Designing a minibinder against ribosomal protein uS4

The target is small ribosomal subunit protein uS4 from Oleidesulfovibrio alaskensis: MAKYNDSKCRICRREGGKLFLKGDRCYTDKCAFDRRPYAPGQHGRARKKNSDYAVQLREKQKVRRMYGLLEKQFHSYFVKADMSKGVTGSNLLSILERRLDNVIYRLGFANSRSQARQMVRHGIFTVNGRKATIPSIQVKVGDVIEVREKNRKMPVIAEAQEVIARRGCPSWLEADGPNFRGVVKALPQREDIQFPMSEQLIVELYSK

The starting binder has 63 residues: GDDDDEYSEEELERILRRYGRGEETEREAEILELVDFIVIILQELGVPREIIEIIVSIVEELL

The predicted pose of the binder on its target:
Amino acid sequence: MAKYNDSKCRICRREGGKLFLKGDRCYTDKCAFDRRPYAPGQHGRARKKNSDYAVQLREKQKVRRMYGLLEKQFHSYFVKADMSKGVTGSNLLSILERRLDNVIYRLGFANSRSQARQMVRHGIFTVNGRKATIPSIQVKVGDVIEVREKNRKMPVIAEAQEVIARRGCPSWLEADGPNFRGVVKALPQREDIQFPMSEQLIVELYSK
Amino acid sequence: GDDDDEYSEEELERILRRYGRGEETEREAEILELVDFIVIILQELGVPREIIEIIVSIVEELL
């Protein structure tokens, strides 16, 4: 499982997008993907070998990376979603959206889900007045999420609040940034998830 | 209560700025994955959040 002896840019070229595997170098003009944005070994060919499996796998990887989860955790959420009543794809997305770390990000208290996750682990937030340190706890309707008073002056939170003012908060959450508070108003609906994704491809991948 | 392992406010701010850029180490992700697997099970069993916090704290001390 070593990362390639090959240039990590071969991975980017295979996926058709930059994955930023070389850190800062991927932001420079030294990135091989920027110079050769086509799959390795396909000289002049427009076609990639995109089986149904490859398309489904790419969609799953995209969504998994967006929420910052490893494969075993992501698969466990799929299993739970599949066993639940309703549409499996919608159930999966609801489970992912209801994670506390994601909610912290959506409320504009963190600049990324990874940052939100670490902030939760360090005890920066309360849920219903109690310190919450587990990023994967599922929020419920009526939950009140707050930044603890001792942490309200952190510059990273102020920066995240400026970003959310432009991006907006999903309608299933009520953000009150000036009071360092958020409320879960409803369970997330599929239309609340604005990122383009085809969750059905993930369901098909795991269903074979 | 608060843990003995809390970073100073300045150190925590510096660490959190790394994660604002989406950077996360593989080890950090693996530790969180184990804890999250336990949490999935406990939530399915209907364990209250307060008890889950205690259980995870104990598990982390054993790691």

Three binder helices cover the site. Helix 1 starts out against target Q118, M119, H122 and V156, helix 2 crosses target L70, Q73, Y77 and S136, and helix 3 lies along target R130 to I137. Every structure and every change in binding described here is a computed prediction, not a measurement. Each mutant is compared with the parent sequence, meaning the best design so far.

1. I40E and I52R put charges in place of two isoleucines, one in helix 2 touching target Y77 and one in helix 3 touching target I134 and I137. Predicted binding is far weaker. The mutant cannot be placed reliably on the target. Burying charge at hydrophobic contacts is probably costly, though the two effects cannot be separated.

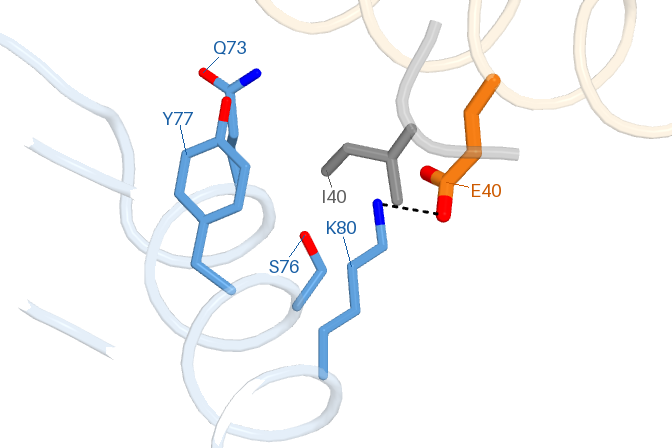
I40E near target Q73, S76, Y77 and K80, with the old side chain gray, the new one orange and target residues blue. Only one of the repeated predictions is pictured each time, with dashes for its possible hydrogen bonds; some don't hold up in repeat predictions, and the text doesn't count them.

2. I40Y changes only the isoleucine beside target Y77. The mutant is predicted to bind worse. Tyrosine keeps that contact and also reaches target K80, so touching more residues is not enough. The spot may suit a compact hydrophobic side chain better than a bulky ring.

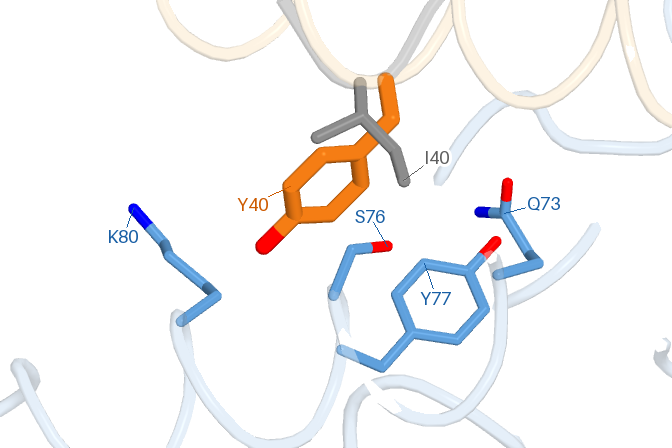
I40Y beside target Q73, S76, Y77 and K80.

3. E30F replaces a helix 2 glutamate that only grazes target L70. Predicted binding is essentially unchanged, and the parent sequence stays. The phenylalanine finds no lasting partner, which suggests that this position lies at the margin of the interface.

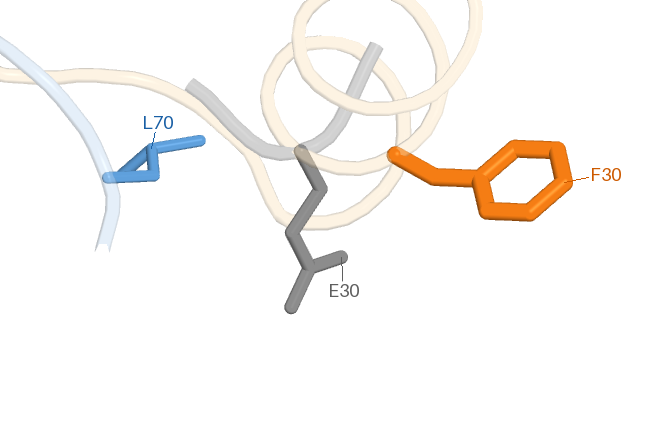
E30F with target L70.

4. L16F alters a helix 1 leucine that rests on target Q118 and M119 and hydrogen bonds through its backbone to Q115. The mutation is predicted to strengthen binding slightly and is carried forward. The ring keeps those contacts and adds target H122, I124, M154 and V156, probably filling this largely hydrophobic patch more completely.

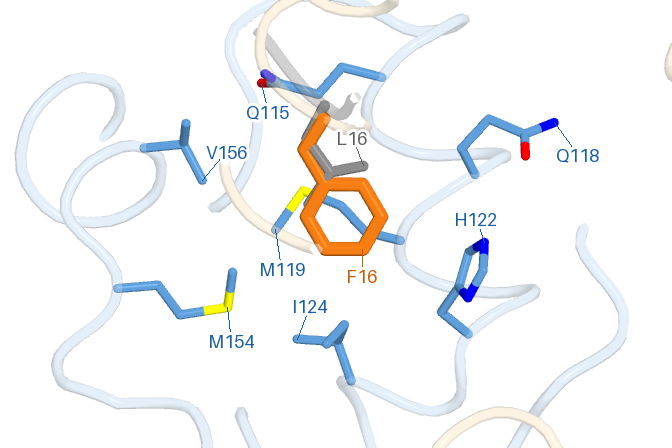
L16F among target Q118, M119, H122, I124, M154 and V156.

5. L32D makes an acid of the helix 2 leucine lying against target R121. The mutant is predicted to bind about as well as the parent sequence and is not kept. Aspartate forms a salt bridge with the same arginine, perhaps just repaying the lost nonpolar contact.

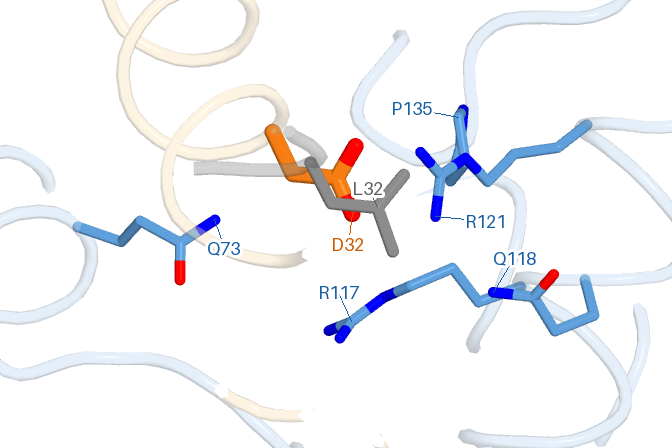
L32D near target Q73, R117 and R121.

6. F16Y adds a hydroxyl to the ring seated in the target patch around M119 and I124. Predicted binding is stronger, and this mutant becomes the parent sequence. The pose shifts: Y16 now touches target I11, R65, G68 and L69 and hydrogen bonds to the L69 backbone, while binder Y7 and L12 leave target H122. The hydroxyl likely favors a site where it has a polar partner.

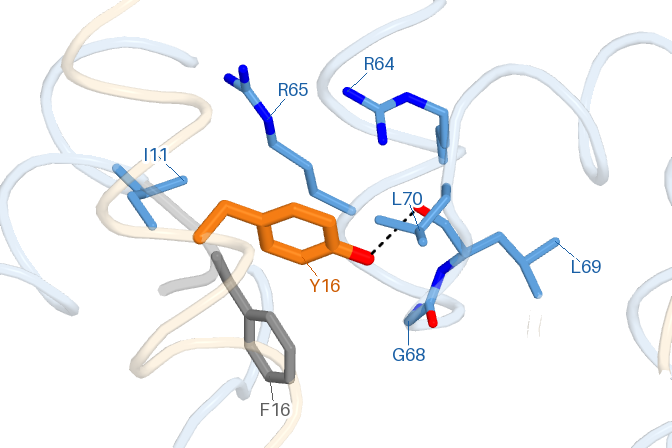
F16Y with target I11, R65, G68 and L69, the old binder superimposed on the new pose.

7. L12E and G20Y both fall in helix 1, where L12 contacts target I11 and R14 and G20 only brushes target L21 and S114. Predicted binding hardly moves, so neither is retained. E12 pairs with target R10 and still touches I11. Y20 lies against target S7, K8, I11 and L21, hydrogen bonding to the backbone of the first two. Losses elsewhere, such as binder Y19 against target K8, may offset these gains.

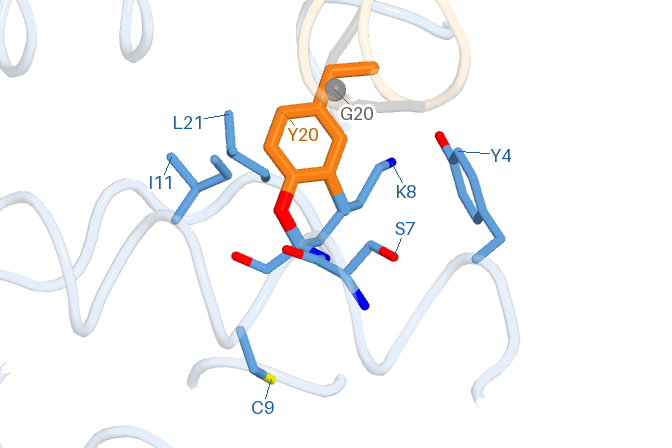
G20Y near target S7, K8, I11 and L21.

8. R49W and E53H change helix 3. R49 hydrogen bonds to the backbone of target V127, R130 and K131, and E53 to both the backbone and side chain of target T133. Together the mutations are predicted to weaken binding. Both rings still touch this surface, but of those hydrogen bonds only the ones to the K131 and T133 backbone survive. Lost polar contacts are a plausible cause, though neither mutation can be blamed alone.

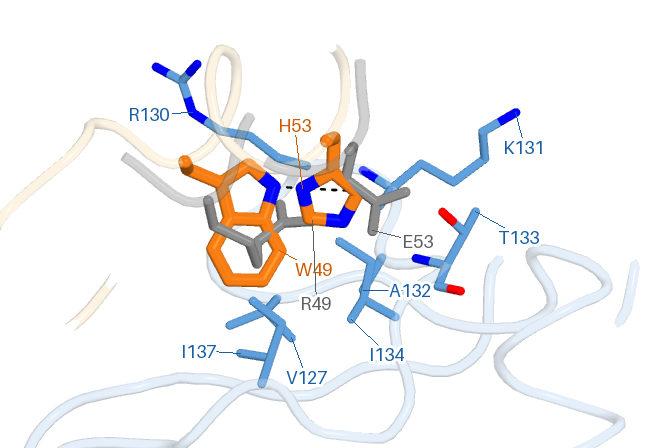
R49W and E53H against target V127, R130, K131, T133 and I137.

9. D4N and L32E come together. D4, in the binder's opening loop, forms salt bridges with target R13 and R36 and a backbone hydrogen bond with G41, while L32 leans on target R121. The mutant is predicted to bind better, and both mutations join the parent sequence. N4 has no stable target contact, whereas E32 hydrogen bonds to target Q73 and pairs with R117, making it the likelier contributor. Glutamate may reach partners that aspartate cannot, although L32D was tried before the pose shifted.

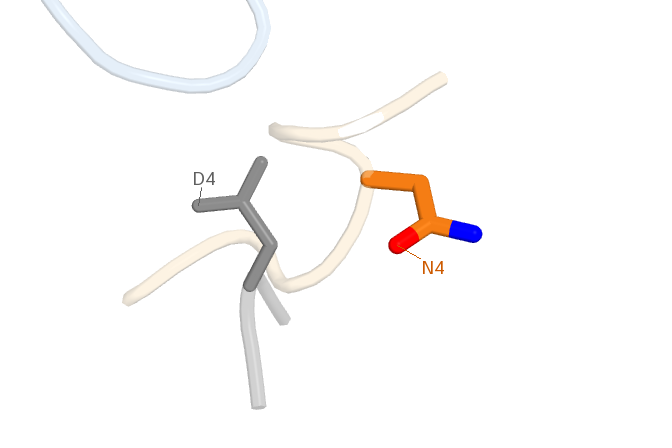
D4N, with the old binder superimposed on the new pose and no target residue near enough to draw.

10. R21F replaces a helix 1 arginine that lies along target L70 and R117 and hydrogen bonds to the G68 backbone, while its own backbone bonds to target S114 and R117. Predicted binding is much weaker, even though a positive charge next to R117 is removed. Phenylalanine still touches L70 and R117 but makes none of those hydrogen bonds, and binder E32 loses its bond to target Q73. The polar network apparently outweighs the charge repulsion.

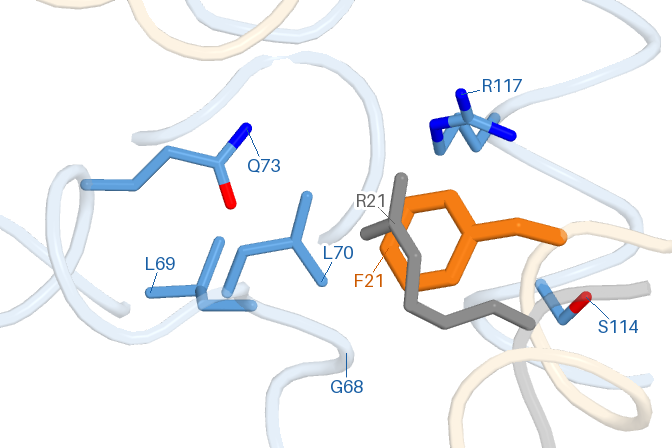
R21F among target G68, L70, Q73, S114 and R117.

11. Y16F removes the hydroxyl from a tyrosine that now hydrogen bonds to the backbone of target G68 and L69. This is predicted to weaken binding greatly. The pose shifts, the ring returns to the target patch around M119 and I124, and binder E9 loses target R58 and Q61. As in mutant 6, the hydroxyl appears to help decide where helix 1 sits.

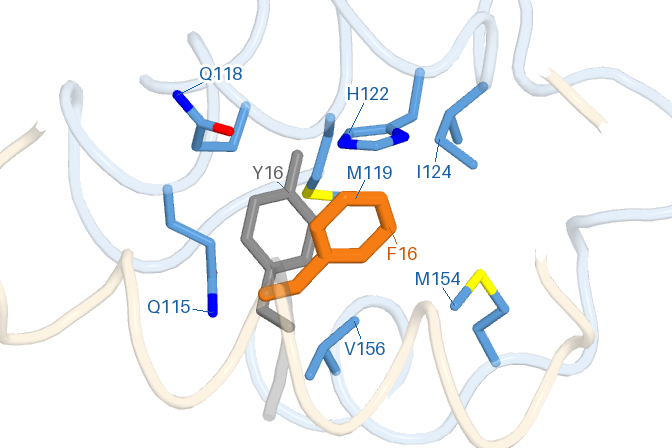
Y16F with target Q118, M119, H122, I124 and M154, the old binder superimposed on the new pose.

12. E32L restores leucine where glutamate engages target Q73 and R117, leaving binder N4 in place. The mutant is predicted to bind far worse. Leucine only skims target Q73, R117 and R121, the pose shifts, and binder E9 again loses target R58 and Q61. This isolates position 32 and supports E32 as the source of the gain in mutant 9, probably because its polar contacts steady the pose.

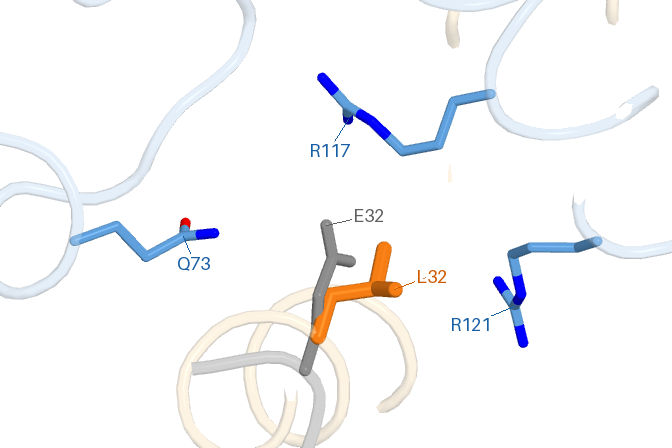
E32L near target Q73, R117 and R121.

13. I15W enlarges a helix 1 residue that touches target S7 and I11. No appreciable change in binding is predicted, and isoleucine stays. Tryptophan keeps S7 and exchanges I11 for target R10, which suggests room for bulk here but little reward for it.

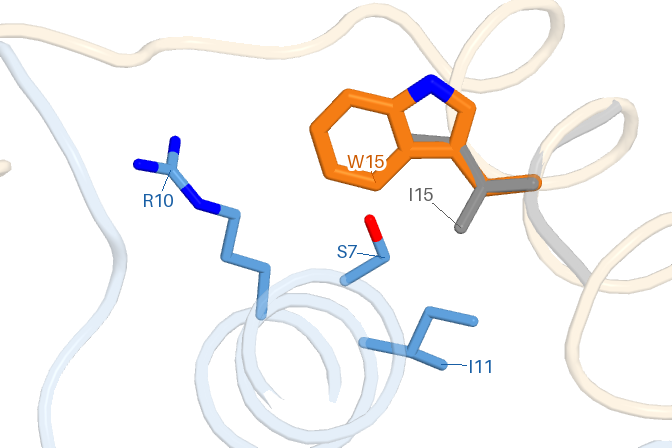
I15W beside target S7, R10 and I11.

14. R49Y replaces the helix 3 arginine that bonds to the backbone of target V127, R130 and K131 and touches A132 and I137. Predicted binding is about the same, so the parent sequence stands. Tyrosine rests on target V127 and I137 and hydrogen bonds to D143 and the Q138 backbone. These new bonds may compensate for the old ones, an exchange that tryptophan does not make in mutant 8.

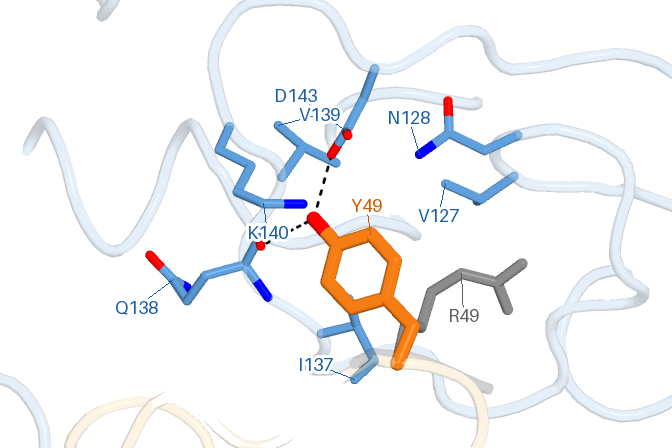
R49Y among target V127, I137, Q138 and D143.

The best design is mutant 9, which differs from the start by D4N, L16Y and L32E and is predicted to bind far better than the starting binder: GDDNDEYSEEELERIYRRYGRGEETEREAEIEELVDFIVIILQELGVPREIIEIIVSIVEELL

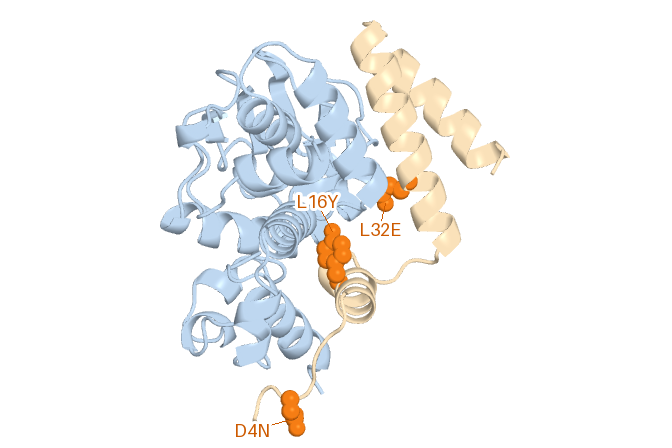
The whole final complex, with the target pale blue, the binder pale orange and the side chains that differ from the start as orange spheres.

Against this target, the predictions favor side chains that hydrogen bond to exposed backbone or pair with its many arginines. The clearest preferences are tyrosine at binder position 16, bonding to the backbone of target G68 and L69, arginine at 21, also bonding to target G68, and glutamate at 32, reaching target Q73 and R117. They also favor keeping a compact hydrophobic residue at 40, against target Y77. Paired mutations suggest, less firmly, a hydrophobic residue at 52 and hydrogen bonding residues at 49 and 53, with either arginine or tyrosine serving at 49.

The predictions disfavor purely nonpolar side chains at binder positions 16, 21 and 32, tyrosine at 40, charges at 40 and 52 together, and the W49 and H53 pair. Added aromatic bulk at 15 or 30 brings no predicted gain.